# Side-chain chemistry at the interface of a nanobody and a TetR family regulator

The target is a transcriptional regulator of the TetR family from Prolixibacter, and the sequence studied may represent a single domain.

Target sequence: MYTERQLEIIHTGIKLIAEKGLQGLTIKNLSNAIGISEPAIYRHYKNKKEILVNIIDFFSKSTELKITEIAKSDSPSFDKLRLAFEFQFSRLQKNPALISVISSEEIYHGEDYLKEKIRDITLLVAGQLEAIVKEGQAKNEIRDDLPSSQITIIIMGAMRMMMMKWQLFDQKINLVEEGVKILENVLMLISKKEC

The site is mostly helical, with hydrophobic side chains lying among polar and charged ones. The binder is a 125-residue nanobody, numbered sequentially along its chain rather than by an antibody scheme.

Starting design: QVQLQESGGGTVQPGGSLKLSCSAAPEISTIIFPMGWFRQAPGQEREFVAGIDLYSGRAYYADSVKGRFTISRDNAMNAVYLQMNSVKAEDTAVYYCAAQVLPGDVRLEENYNYWGQGTQVTVSS

The two are predicted to dock like this:
């Protein structure tokens, strides 16, 4: 799936973003950090945008596979939602540079290709989460008087606000701990009404 | 450069205990997902021992070690540990640490992208 060289470029790219910001992600800086020629990097990626897309794709694929694994389990729907979000928050907290790559529209500057990529990933994640919500409604775990699509938007909105708060406070908030607290309250609000 | 580093191997008496450690180099820690331990005795194929999902902490074990070995991770998710209790002669092997970059079956050797150089564990009276 991924070659050793592709993985090396991905993790070095993330490190450069963490150390120098998105401006530091260049073919030249990758060449220097890895210790290979610029032509060797160009064999994989034509420019910074392709490298960013590949970093996004790598983590999006990892997320998709993890949520699929969780969704296939026999766990209650709330446990599935909790595990999916603990995974995402833990990964972001361990790799803060990822939030700069994933969520900043300013970084993409209106590039149609990048916007389409982010939209597609958002729809994929929403669809996976909505499947868990629908399952929870069918099992009488999640309230069924609201559309699954709207419950999903509410969940994702709360999670996005936590990531934004985390960034605004210079990542000093414990994202996993605080994010799980907010999620538990959201789960309480969407539970089947016999609390 | 070494990307996974095992430590803690050595000689232990039957019924004793030993703790193995494995640390991931900072370069790969951002992309690794599950980590696991495999072992290879002389003349045998390398076999799965234990695995752990770094983000959830969920652990998986080979039947031969269930109840005796415990896999865990550090809080920074850069290292994993294998606590080996009630060791037996058949636990004698070189133990390899390994890591995946995408989620897959933790028992399948082919799903692992990074491998340590191995550490010897010898169970002898």
């Amino acid at each position: 799936m991924y070659t050793e060289r592709q993985l090396e470029i991905i993790h070095t790219g993330i490190k450069l973003i963490a150390e120098k910001g998105l401006q530091g992600l260049t073919i030249k800086n990758l060449s220097n950090a890895i210790g290979i020629s610029e032509p060797a990097i160009y064999r994989h990626y034509k420019n910074k945008k392709e490298i960013l897309v590949n970093i996004i794709d790598f983590f999006s694929k990892s997320t998709e596979l993890k949520i699929t694994e969780i969704a296939k389990s026999d766990s209650p729907s709330f446990d599935k939602l909790r595990l999916a979000f603990e995974f995402q928050f833990s990964r972001l907290q361990k790799n803060p540079a990822l939030i700069s790559v994933i969520s900043s529209e300013e970084i993409y500057h209106g590039e149609d290709y990048l916007k389409e990529k982010i939209r597609d990933i958002t729809l994929l994640v929403a669809g996976q989460l909505e499947a868990i919500v629908k399952e929870g409604q069918a099992k009488n775990e999640i309230r069924d008087d609201l559309p699954s699509s709207q419950i999903t938007i509410i969940i994702m909105g709360a999670m996005r606000m936590m990531m934004m708060k985390w960034q605004l406070f210079d990542q000093k908030i414990n994202l996993v701990e605080e994010g799980v607290k907010i999620l538990e309250n959201v789960l309480m609000l969407i539970s089947k009404k016999e609390c | 450069q070494v990307q996974l580093q095992e430590s803690g191997g050595g000689t232990v008496q039957p019924g004793g205990s030993l703790k193995l450690s494995c640390s991931a180099a900072p370069e790969i820690s951002t992309i690794i997902f599950p980590m696991g331990w495999f072992r290879q005795a002389p003349g045998q194929e390398r076999e799965f021992v234990a695995g752990i999902d770094l983000y959830s902490g969920r652990a998986y074990y080979a039947d031969s070690v269930k109840g005796r070995f415990t896999i865990s991770r550090d809080n920074a998710m850069n290292a994993v540990y294998l606590q080996m209790n009630s060791v037996k002669a058949e636990d004698t092997a070189v133990y390899y640490c390994a890591a995946q970059v995408l989620p897959g079956d933790v028992r399948l050797e082919e799903n692992y992208n990074y491998w340590g150089q191995g550490t010897q564990v010898t169970v002898s009276s």

All structures and binding effects described here are computed, and none is measured. Each variant is built on the best design so far and compared with it.

## The rim near target K66 and H11

The first variant, S56Q, lengthens a CDR2 serine that only grazes target K66. I would call it a clear loser for predicted binding. The variant has no reliable placement on the target, and so slight an original contact does not explain why.

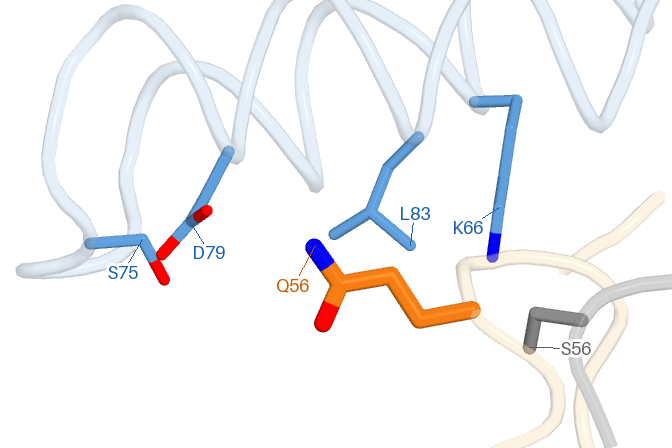
S56Q overlaid on the earlier pose near target K66 and L83, with the old side chain gray, the new one orange and target residues blue. Throughout, dashed lines are the polar contacts of just the one model drawn; the description keeps to bonds found in a majority of the models.

I28Y puts an aromatic ring in CDR1, where isoleucine brushes target H11. In this variant, the modelled hold on the target is much weaker. Its position is uncertain, perhaps because tyrosine is too bulky here.

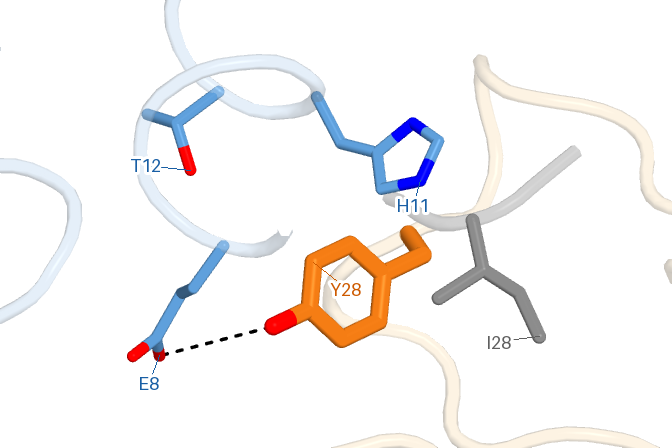
I28Y beside target E8, H11 and T12.

E27G+P103L alters two loops. In CDR1, E27 lies against target H11 and forms a backbone hydrogen bond with it, while P103 in CDR3 rests on target S62, L65 and K66. On this prediction, the pair would make binding far weaker. No dependable complex emerges. Gaining a glycine and losing a proline could each loosen a loop.

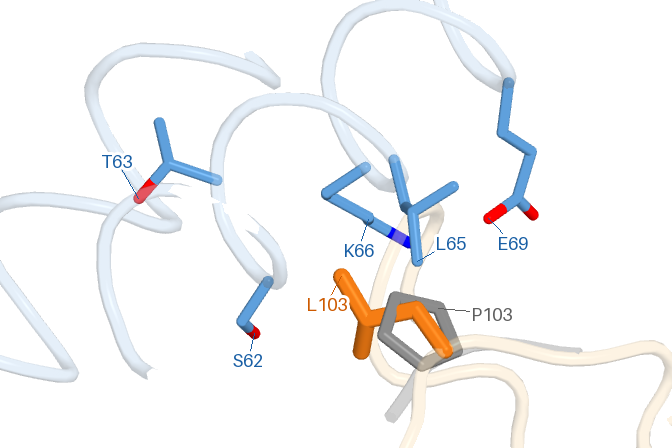
P103L overlaid on the earlier pose near target S62, L65 and K66.

S56G+Y114R changes the serine near target K66 and a CDR3 tyrosine that skims target L7 and H11. The computed result is a large setback. The binder finds no settled position, which the loss of such light contacts hardly explains.

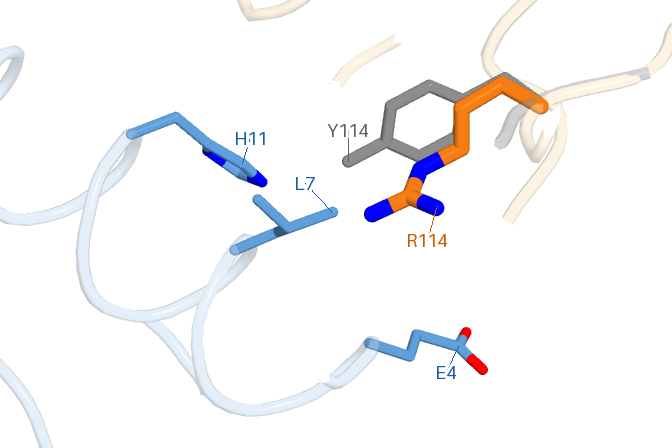
Y114R overlaid on the earlier pose near target E4, L7 and H11.

## The patches around target F58 and F87

V101W+N113I makes CDR3 bulkier and more hydrophobic where V101 meets target L7 and F58, and N113 meets L7. This is probably a much worse binder, according to the prediction. Its contacts cannot be trusted. Tryptophan may overfill the space that valine occupies, although N113I could also be responsible.

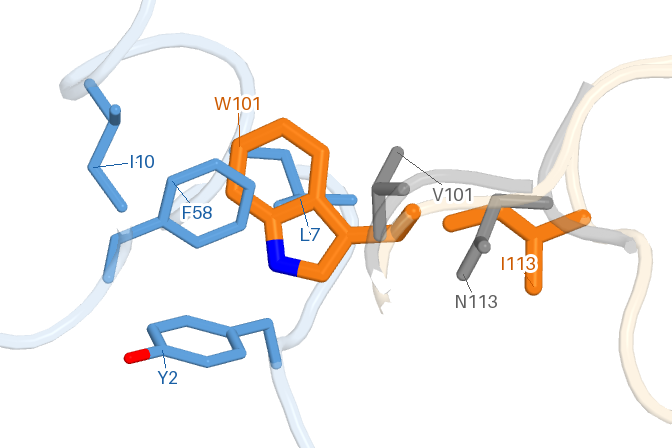
V101W+N113I overlaid on the earlier pose near target Y2, L7 and F58.

L54V+Y55I changes neighbouring CDR2 residues. L54 has no lasting target contact, whereas Y55 lies against target F87, S90, R91 and K94. For predicted binding, the pair is very harmful. The arrangement becomes uncertain, plausibly because isoleucine cannot cover the same surface as a flat ring.

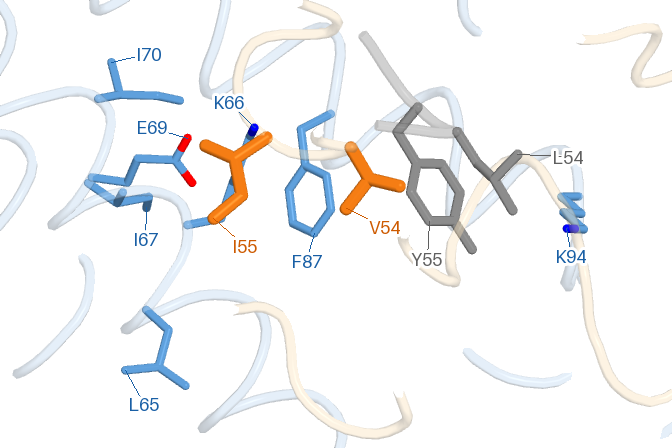
L54V+Y55I overlaid on the earlier pose near target K66, F87 and K94.

S56E places a negative charge at the binder position that grazes target K66. I would count it a heavy loss for predicted binding. No credible complex supports a salt bridge. Glutamine, glutamate and, in a pair, glycine all fare badly here, suggesting a preference for serine that the contacts leave unexplained.

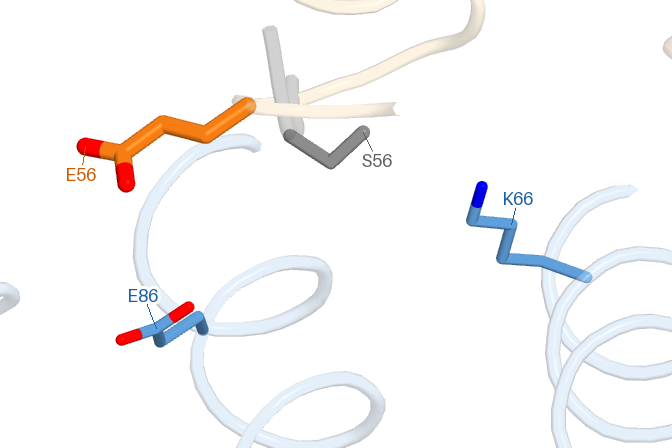
S56E overlaid on the earlier pose near target K66 and E86.

## The loops facing target N95, F58 and H11

T30A trims a CDR1 threonine that rests against target N95. In this variant, the predicted hold is stronger, and it becomes the best design so far. A30 contacts target I14 instead, so the small nonpolar side chain may let the loop settle toward a hydrophobic neighbour. In this design, binder Y55 also hydrogen-bonds to target N95.

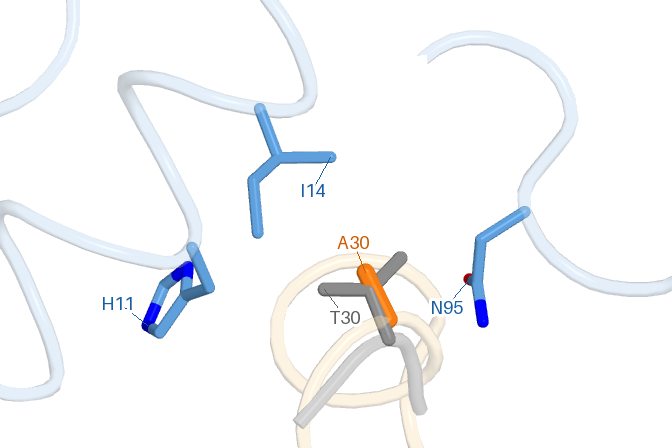
T30A beside target H11, I14 and N95.

L102R+Y114L, built on T30A, changes a CDR3 leucine that nestles among target Y2, F58, K61 and S62, and the tyrosine skimming target L7 and H11. On this prediction, binding would be much weaker. The binder is not placed reliably. Arginine would bring positive charge against aromatic rings and close to K61, a likely but unisolated cause.

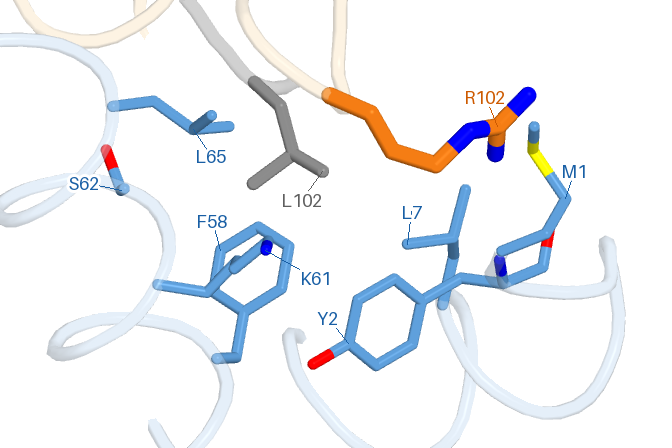
L102R overlaid on the earlier pose near target Y2, F58 and K61.

L102Y+P103Y replaces that same leucine and the adjacent proline, which now touches target S62 and L65. The modelled outcome is a major setback. No convincing fit appears, perhaps because the rings crowd the helix or because the loop needs proline to hold its shape.

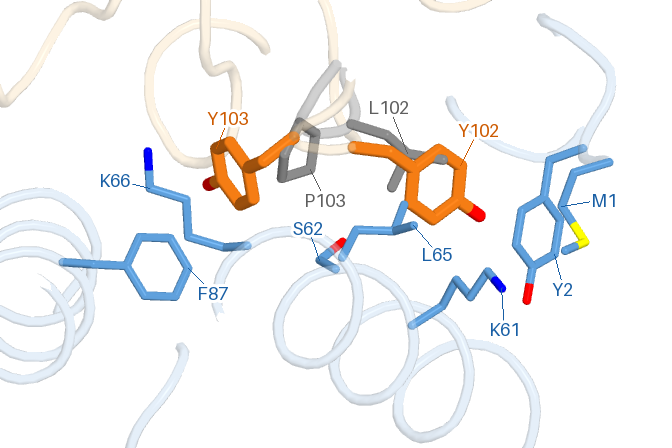
L102Y+P103Y near target Y2, K61, S62 and L65.

E27L+I32V alters CDR1, where E27 has its backbone hydrogen bond to target H11 and I32 just reaches target K94. The prediction marks this as probably a far poorer binder. Its placement is unresolved. Leucine could in principle keep a backbone bond, so the contacts offer no clear explanation.

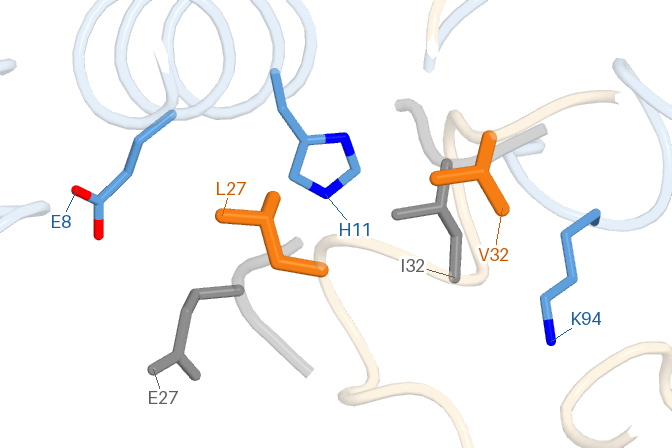
E27L+I32V near target E8, H11 and K94.

Y55L+R58M changes the CDR2 tyrosine that spans target F87, S90, R91 and K94 and bonds to N95, together with an arginine that brushes target L83. For computed binding, the pair is harmful, though less so than the earlier losses. The geometry is again doubtful. Leucine retains hydrophobic character but lacks the ring and hydroxyl, which may matter.

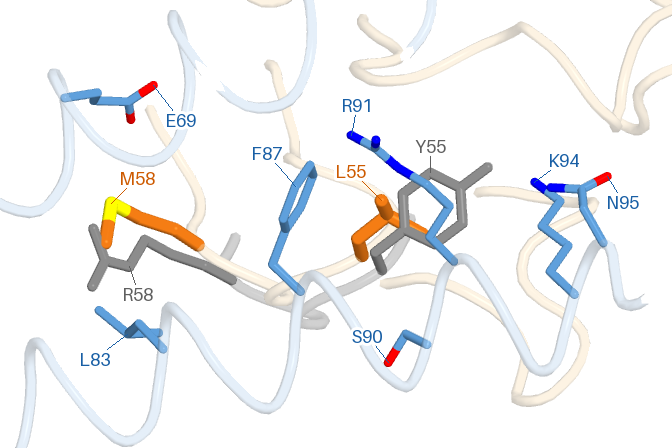
Y55L+R58M near target L83, F87, R91 and N95.

Y55E alone replaces that tyrosine with an acid, facing target F87 and the basic R91 and K94. I would call it a decided loser for predicted binding, and T30A remains the best design so far. No trustworthy complex results. This isolates position 55 and suggests that complementary charge cannot replace the surface that tyrosine covers.

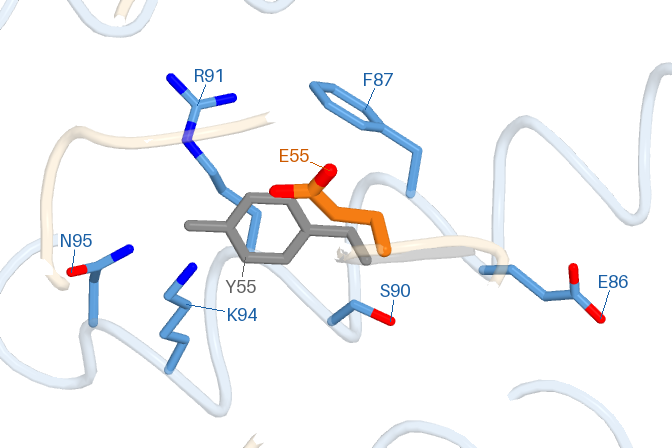
Y55E near target F87, R91 and K94.

## CDR1 between target H11 and K66

I28L+F33D changes the isoleucine brushing target H11 and a phenylalanine lying against target K66 and F87. In this variant, the modelled hold is stronger, and both changes are carried forward with T30A.

L28 still only grazes H11, while D33 forms a salt bridge with K66, which binder D53 already engages in the starting design. Contacts with target K94 also shift: binder S29 loses its backbone hydrogen bond, framework A76 gains one, and framework N78 adds a hydrogen bond. The salt bridge is an attractive explanation, but neither change is tested alone.

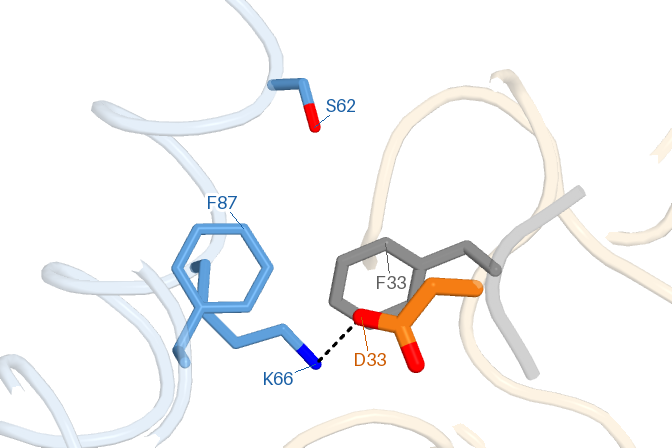
F33D near target S62, K66 and F87.

A30V+G104H enlarges the CDR1 alanine touching target I14 and a CDR3 glycine that just reaches target E69. On this prediction, binding would be far weaker. V30 contacts target H11, I14 and N95, and H104 meets target L65. At target K94, binder N75 gains contact, but the A76 backbone bond and the M77 contact disappear. The added bulk may displace the binder, so new contacts need not mean a better fit.

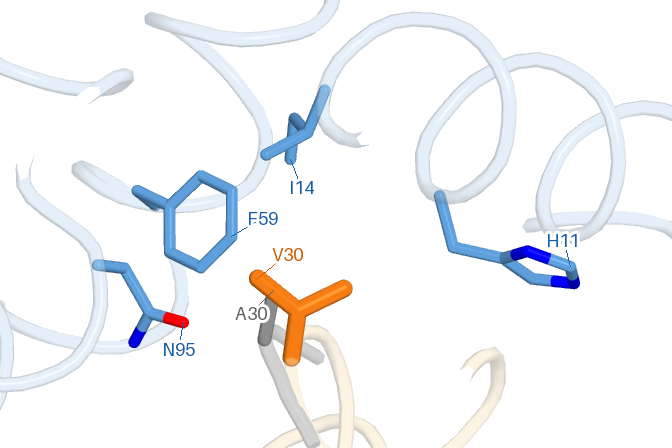
A30V near target H11, I14 and N95.

D33E+L102S lengthens the acid paired with target K66 and shrinks the leucine among target Y2, F58, K61 and S62. The predicted result is a severe setback. The binder has no dependable position. Serine would leave much of the hydrophobic patch uncovered, although the longer acid might also fit poorly.

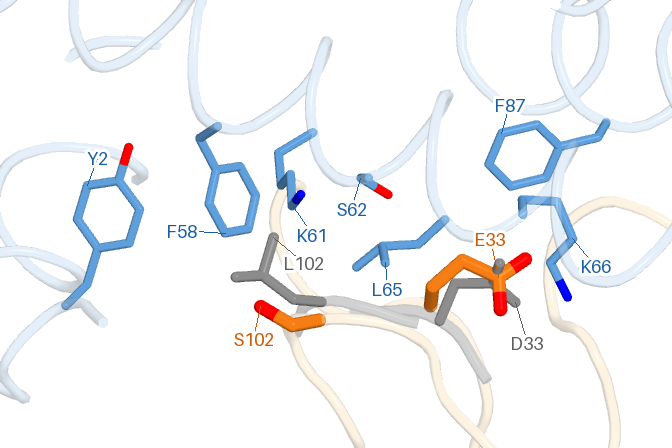
D33E+L102S near target Y2, F58 and K66.

A30T+P34K restores threonine where alanine touches target I14 and replaces a CDR1 proline that has no persistent target contact. The prediction points to a better binder, and both changes are kept.

T30 forms a backbone hydrogen bond with target N95. K34 makes a salt bridge with target E69, although it also lies near the like-charged target K66, and binder D33 now sits near E69. Binder N113 and Y114 gain contact with target L7 and E4, respectively. Binder Y55 loses its hydrogen bonds to target S90 and N95 and its contact with K94. Since alanine earlier outperforms threonine, K34 is the likelier source of the gain, but the surroundings differ and it is never tested alone.

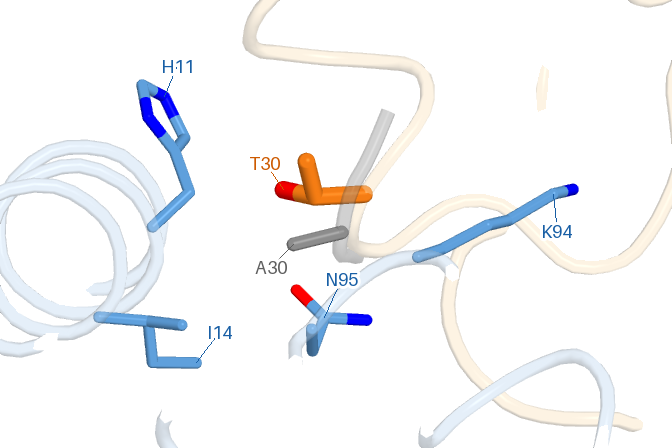
A30T near target H11, I14, K94 and N95.

## The interface as a whole

The best design overall is I28L+F33D+P34K, with position 30 back at its original threonine. It is predicted to bind far better than the starting design, and its interface is modelled with confidence.

Final design: QVQLQESGGGTVQPGGSLKLSCSAAPELSTIIDKMGWFRQAPGQEREFVAGIDLYSGRAYYADSVKGRFTISRDNAMNAVYLQMNSVKAEDTAVYYCAAQVLPGDVRLEENYNYWGQGTQVTVSS

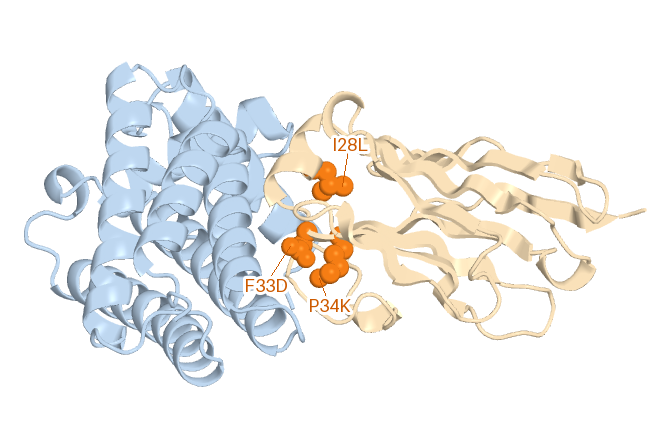
The final complex, with the target pale blue, the binder pale orange and the side chains that differ from the start as orange spheres.

The predictions favor keeping a compact hydrophobic core. Binder I31 and V101 cover target L7 and F58, L102 sits among target Y2, F58, S62 and L65, and P103 rests on target S62, L65 and K66. Binder Y55 supplies a ring against target F87, S90 and R91, and every variant replacing it fares worse.

Beside this core, the predictions favor paired charges: aspartates at binder positions 33 and 53 for target K66, and lysine at 34 for target E69. At the edges, they favor retaining E27 and S56, with leucine or isoleucine at 28 and alanine or threonine at 30, depending on the neighbouring residues.

They disfavor tyrosine at binder position 28, an acid at 55 and longer side chains at 56. Variants with bulkier residues at 101 to 104, or a small polar one at 102, also fare badly, although that evidence comes entirely from paired changes.